Researcher: A tryptophan sits among the helical leucines and isoleucines of this site on a SpoIIAA-like protein from Dokdonia, our target.

Target sequence: MVLDYDLADNTIAYVFDGPMDATTIEALRHQIERKLEIHNRINVYLEDRGVEYFTLYSVIVGIIFPLQHHKRFNRVAMVTDRSWIHLLSAINNQFISGEIRNYTSEKRVEAMQWVSKS

Starting minibinder: MNKEDLEFFEENESEASDKELEKLAKKVEKATKGKSVEELLKALEKILEEVVEEIKEKLKKQQ

Modelled complex:
């Protein structure tokens, strides 16, 4: 689900609470690519709010896509309590020109504040 | 990803176990060392190919 009310146009928020599968990850990819048609770099807030399950495809695409666009992100907040996502997110952070920060669910307000820079 | 891969996964993929996810994360971590972003993308494509083969093997066992 895209949560872009009251966000700057170069910022997107996405909250996941169902299956993280091929359909879901491709929808996110499409939304980000539409923003990249307008903006050179974007900010992204991503929240795992009780994802039911992950597929291997969705996780692999979630790693590949940021690398394909490695110069196109500014601030990316990854909000999750899953340590394996924190590891993968930290790996991606080594290769993008912007910054990815990991937050636990308790810190989701901090994450949104950082991505929004208000 | 291309349309053929998306269609394959939509038809054939299932929930990954915690063990499978941890194994994938470790495999990605190993693939990262000493690589440029372009080299890592190629390695990740290989990992995706391995996942496709695993699914095909599971489908063969159902016969």

Modeller: The structures and binding effects are all computed, not measured, and may be mistaken. Each mutant alters the binder and is compared with the working design, the best so far.

Researcher: Binder V37 rests against target L67, H70 and F95. How would you classify the effect of V37→Y?

Modeller: Predicted binding decreases. Tyrosine hydrogen-bonds to the L67 backbone but loses F95, perhaps a poor trade.

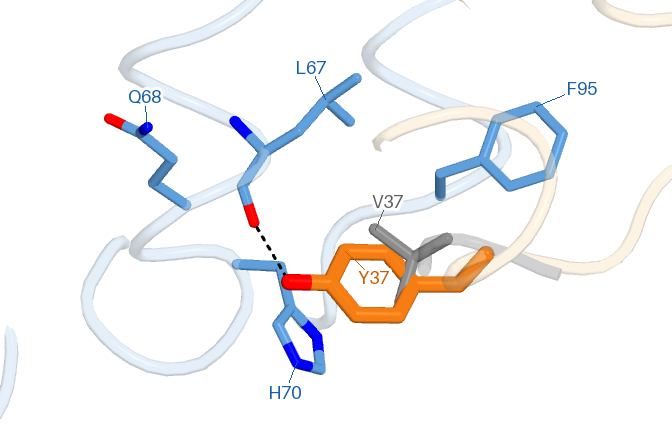
V37→Y beside target L67, H70 and F95, with the old side chain gray, the new orange and target residues blue. In every panel, a dashed line is a polar contact in that particular model; the discussion ignores those that don't recur across predictions.

Researcher: Binder E13 hydrogen-bonds to target A22 and T55, while A16 bonds to the F54 backbone and touches T55 and L56. Characterise E13→I with A16→G.

Modeller: Modelled binding is greatly impaired. Isoleucine finds no lasting partner and glycine keeps only the backbone bond, probably loosening this binder loop.

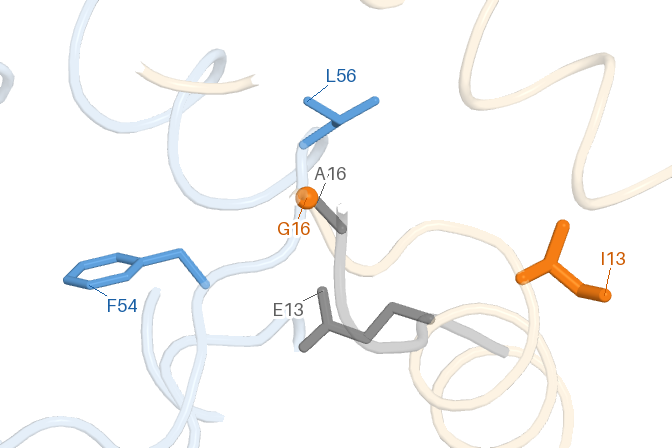
E13→I and A16→G near target F54 and L56, with the old binder overlaid on the new pose.

Researcher: Binder M1 lies against target Y57 and V61, and E20 grazes L56. Could M1→F with E20→F tighten the hold?

Modeller: No, the predicted hold stays similar. F1 moves to I64 and F20 meets L56, but losses elsewhere may offset that.

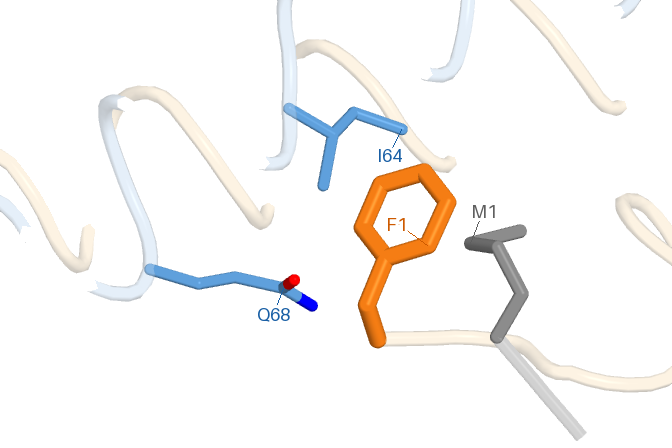
M1→F near target I64 and Q68, with the old binder overlaid.

Researcher: Binder A16 adjoins target F54 to L56, E20 skims L56, and E29 contacts L87 and I91. Classify A16→S, E20→R and E29→N together.

Modeller: Computed binding decreases sharply. S16 and R20 make no stable contact, and N29 retains only I91. Losing the backbone bond to F54 may contribute.

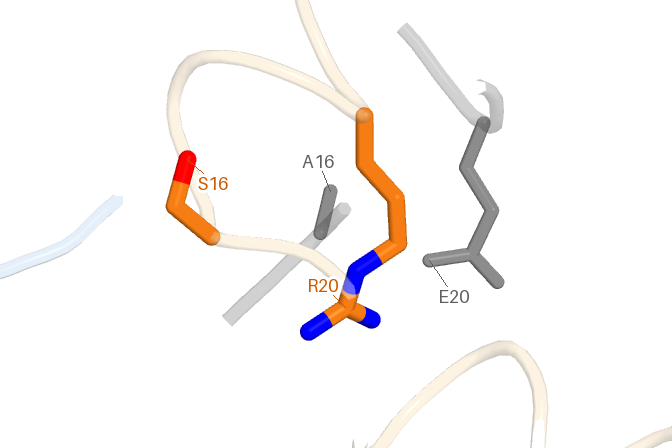
A16→S and E20→R, with the old binder overlaid and no target residue near enough to draw.

Researcher: Besides binder E13 and A16 at the target's T55 loop, L48 touches target Y57 and I60. Characterise E13→D, A16→N and L48→I.

Modeller: Predicted binding is impaired. D13 bonds to the L56 and Y57 backbone instead of A22, N16 keeps the F54 bond, and I48 loses Y57. The cost can't be assigned to one substitution.

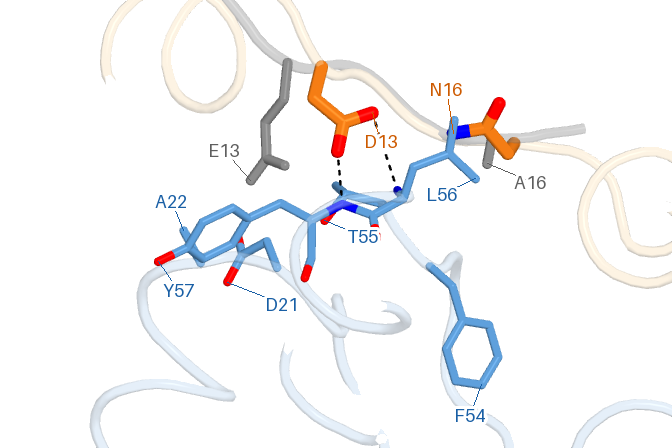
E13→D and A16→N among target A22, F54, T55, L56 and Y57.

Researcher: Binder E10 brushes target A22 and T23, S14 brushes F54 and T55, and T32 contacts I91 and F95. Could E10→K, S14→V and T32→S strengthen the hold?

Modeller: Yes, a tighter hold is predicted, and this becomes the working design. K10 reaches Y57, V14 lies against L56 and bonds to its backbone, and S32 keeps F95. Binder F9 also gains L56 and I60, so better seating of this end may explain it.

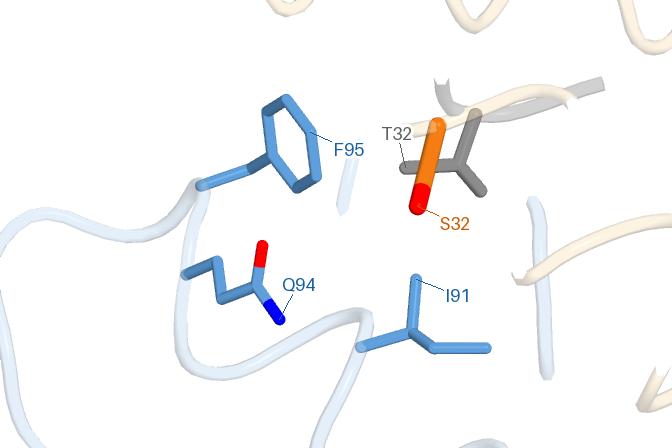
T32→S beside target I91, Q94 and F95.

Researcher: Binder A25 now contacts target L87 and L88, K26 grazes L87, and E29 touches L87 and I91. Classify A25→F, K26→N and E29→Q.

Modeller: Predicted binding is essentially unchanged. F25 spreads to V59, I63, W84 and I91, N26 remains peripheral, and Q29 loses L87. Extra contact alone apparently guarantees nothing.

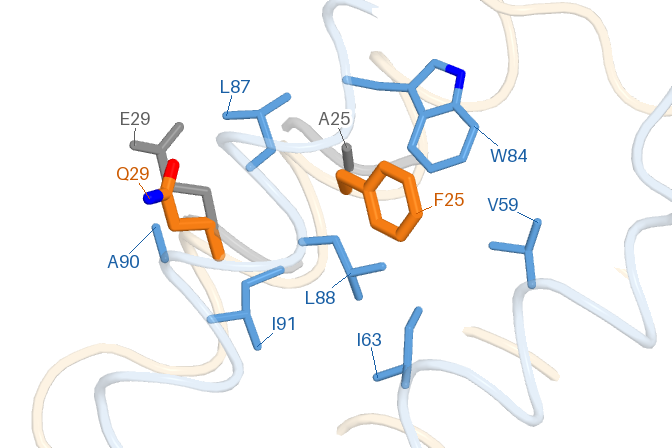
A25→F and E29→Q among target V59, I63, W84, L87, L88 and I91.

Researcher: Binder K10 meets target Y57, A16 meets F54 and L56, and L40 meets L67 and F95. Characterise K10→L, A16→M and L40→A.

Modeller: Modelled binding is impaired. M16 preserves alanine's contacts, but L10 loses Y57 and A40 loses L67. Either gap could matter.

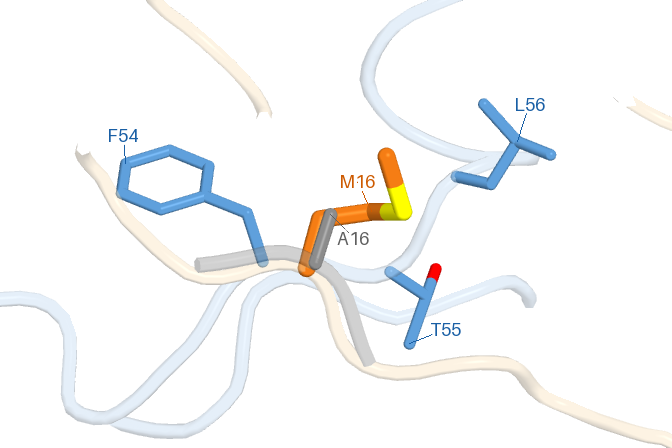
A16→M beside target F54, T55 and L56.

Researcher: Binder L6 skims target Y57 and I60. Could L6→Q tighten the hold when paired with L40→A, at target L67 and F95?

Modeller: No, the computed hold is looser. Q6 stays marginal, A40 again misses L67, and binder F9 leaves L56 and I60. Reduced hydrophobic burial is a plausible cause.

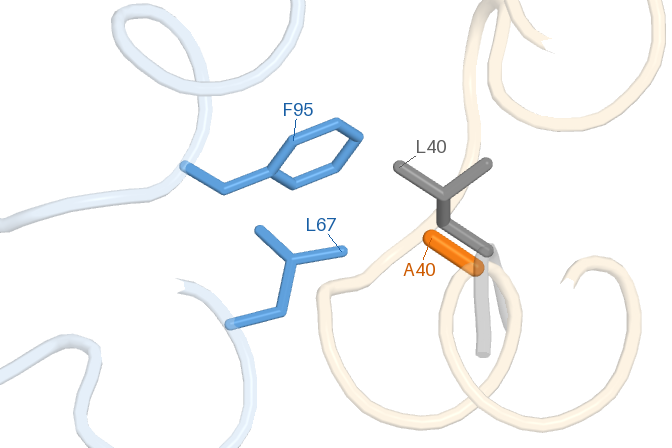
L40→A beside target L67 and F95.

Researcher: Binder E13 bonds to the target's A22 backbone and touches T55, close to the like-charged D21. A16 adjoins F54 and L56. Classify E13→M with A16→F.

Modeller: Predicted binding decreases. F16 keeps alanine's contacts, while M13 only brushes Y53 and T55. The lost hydrogen bond may outweigh any relief from repulsion.

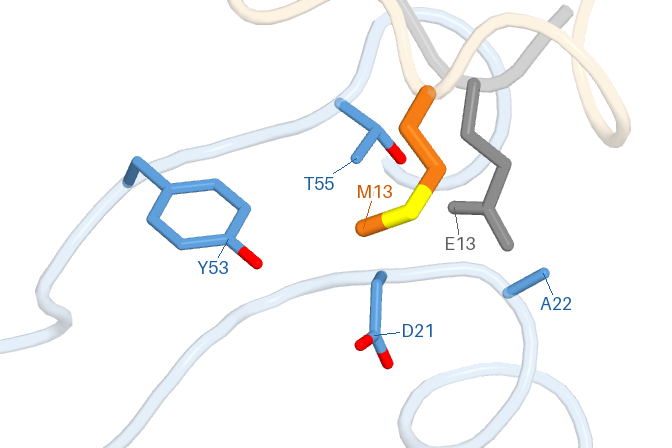
E13→M near target D21, A22, Y53 and T55.

Researcher: Characterise L6→F with E29→D, given that the leucine grazes target Y57 and I60 and the glutamate contacts L87 and I91.

Modeller: Expected binding is about the same. D29 keeps both partners. F6 gains A22 and E26 while binder F9 loses L56 and I60, possibly an even exchange.

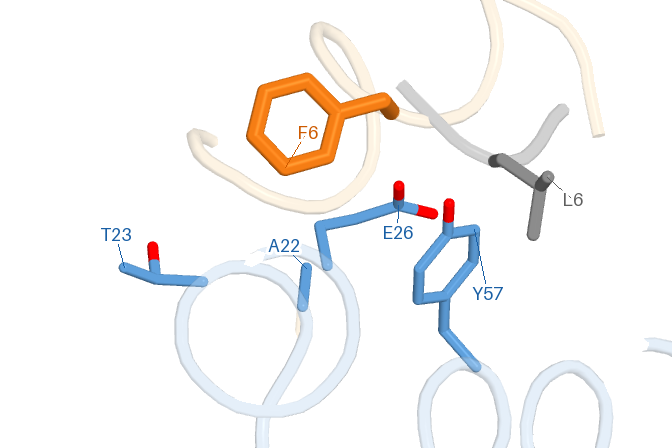
L6→F near target A22, T23, E26 and Y57, with the old binder overlaid.

Researcher: Binder K42 has no lasting target partner. Could K42→E tighten the hold alongside E29→D, at target L87 and I91?

Modeller: No, the predicted hold stays similar. D29 retains its contacts and E42 makes none, suggesting that the shorter acid suffices and position 42 matters little.

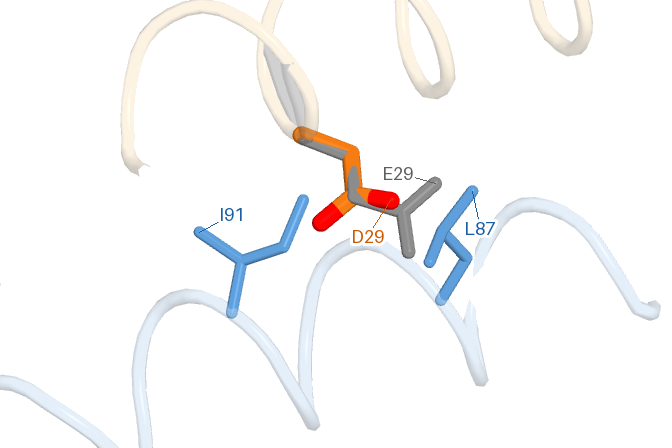
E29→D beside target L87 and I91.

Researcher: Binder S36, in a loop, just reaches target F95. Classify S36→V.

Modeller: Computed binding is effectively unchanged. Valine also only grazes F95, presumably burying too little to help.

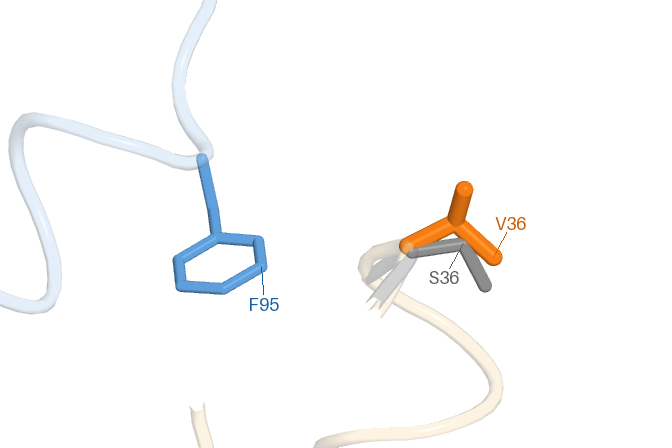
S36→V near target F95.

Researcher: Characterise E13→R alone, replacing the acid that contacts target A22 and T55 near D21.

Modeller: Predicted binding is impaired. Arginine forms no salt bridge with D21, loses the A22 bond and merely brushes Y53. Glutamate's reach and ability to accept a hydrogen bond seem to matter more than its unfavorable charge.

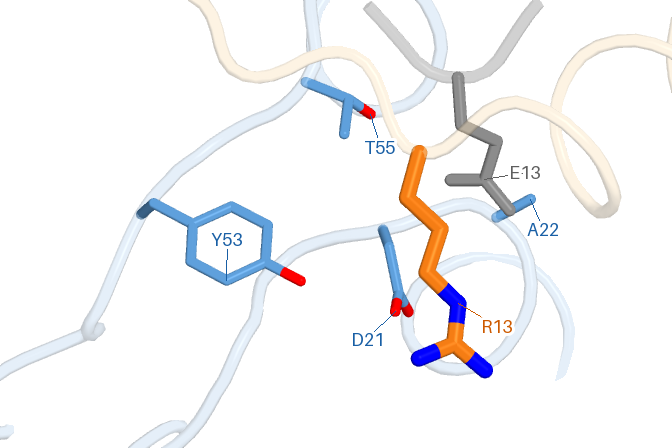
E13→R near target D21, A22, Y53 and T55.

Researcher: Binder L24, in the second helix, only skims target V59 here. Could L24→F tighten the hold?

Modeller: Yes, the modelled hold is tighter, and this is the new working design. The ring settles against V59 and I63, probably filling hydrophobic space that leucine leaves open.

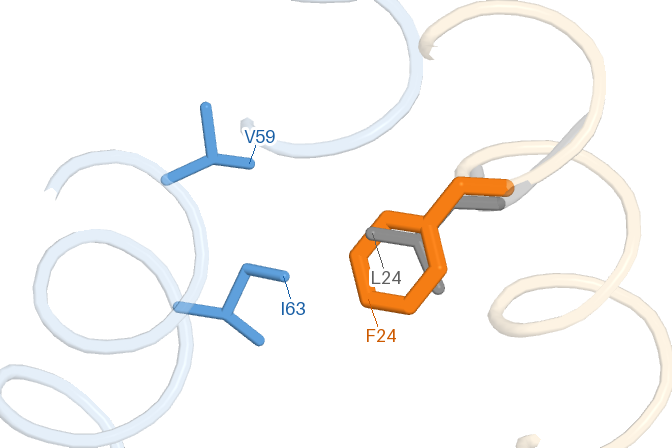
L24→F beside target V59 and I63.

Researcher: Binder L6 brushes target Y57, I60 and I64, L44 brushes I63, I64 and L67, and L40 contacts L67 and F95. Classify L6→Y, L40→A and L44→F.

Modeller: Predicted binding decreases, although Y6 engages Y57 and F44 engages I60, I63 and I64. A40 loses L67 again, making it a suspect, though it never appears alone.

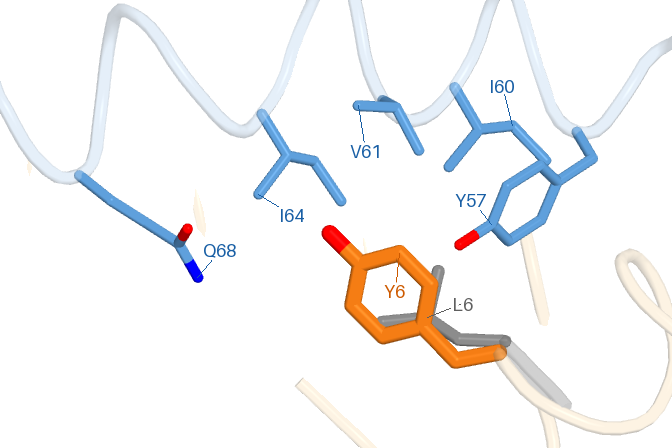
L6→Y near target Y57, I60, V61 and I64.

Researcher: Characterise L6→I with A25→I, where the leucine grazes target Y57, I60 and I64 and the alanine touches L87 and L88.

Modeller: Computed binding improves, and both enter the working design. I6 stays peripheral, I25 adds I63, and binder F24 gains L56 and I60. Isoleucine may fit beside F24 particularly well, but neither substitution is isolated.

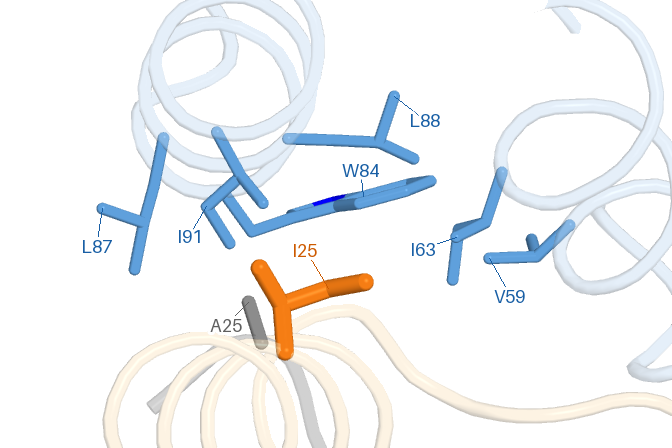
A25→I among target V59, I63, W84, L87, L88 and I91.

Researcher: Binder K10 touches target Y57, A16 bonds to the F54 backbone, and S32 touches F95. Could K10→Y, A16→I and S32→Y tighten the hold?

Modeller: No, the predicted hold is far looser. I16 adds contact with F54, T55 and L56, but Y10 shifts to A22 and Y32 hardly reaches F95. Binder F24, V28 and E29 lose contacts too, suggesting that the bulk unseats their helix.

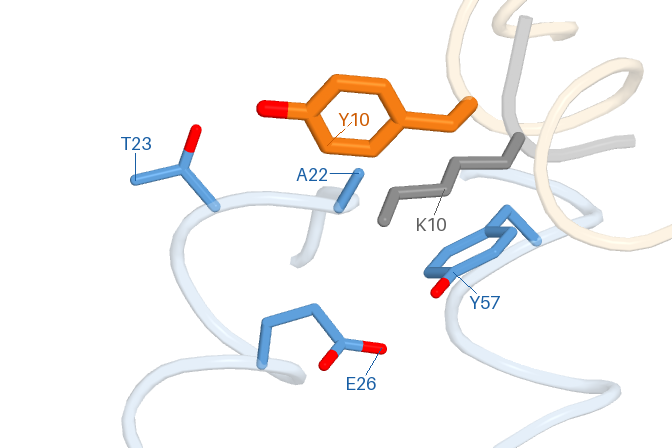
K10→Y near target A22, T23, E26 and Y57.

Researcher: Which design is best overall?

Modeller: The one carrying L6→I, E10→K, S14→V, L24→F, A25→I and T32→S. It is predicted to bind far better than the start, with a confidently modelled interface.

Final sequence: MNKEDIEFFKENEVEASDKELEKFIKKVEKASKGKSVEELLKALEKILEEVVEEIKEKLKKQQ

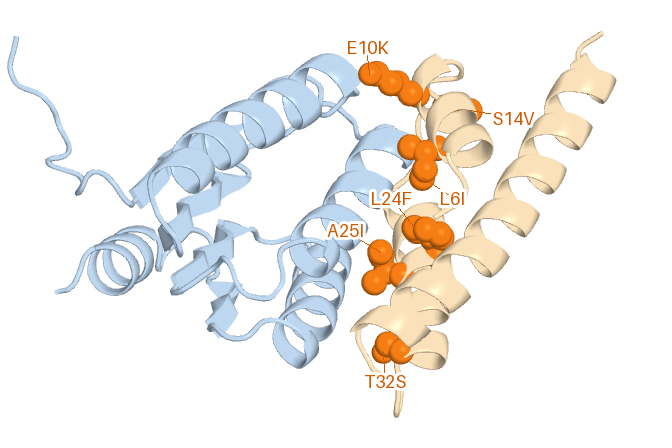
The final complex, with the target pale blue, the binder pale orange and the changed side chains as orange spheres.

Researcher: What does this target want from a binder?

Modeller: The predictions favor well-fitted hydrophobic side chains along its helices: binder F24 against target L56, V59, I60 and I63, I25 against I63, L87 and L88, and V37 and L40 against L67 and F95. Binder F9 and K10 cover target Y57, while L21 and D18 meet W84, with D18 also pairing with R82.

Along the binder's loop they favor hydrogen bonds to the target's backbone, from E13 to A22, V14 to L56 and A16 to F54. They argue against replacing E13 or putting tyrosine at 37. Replacing A16 or shrinking L40 also looks unwise, though those substitutions always come with others.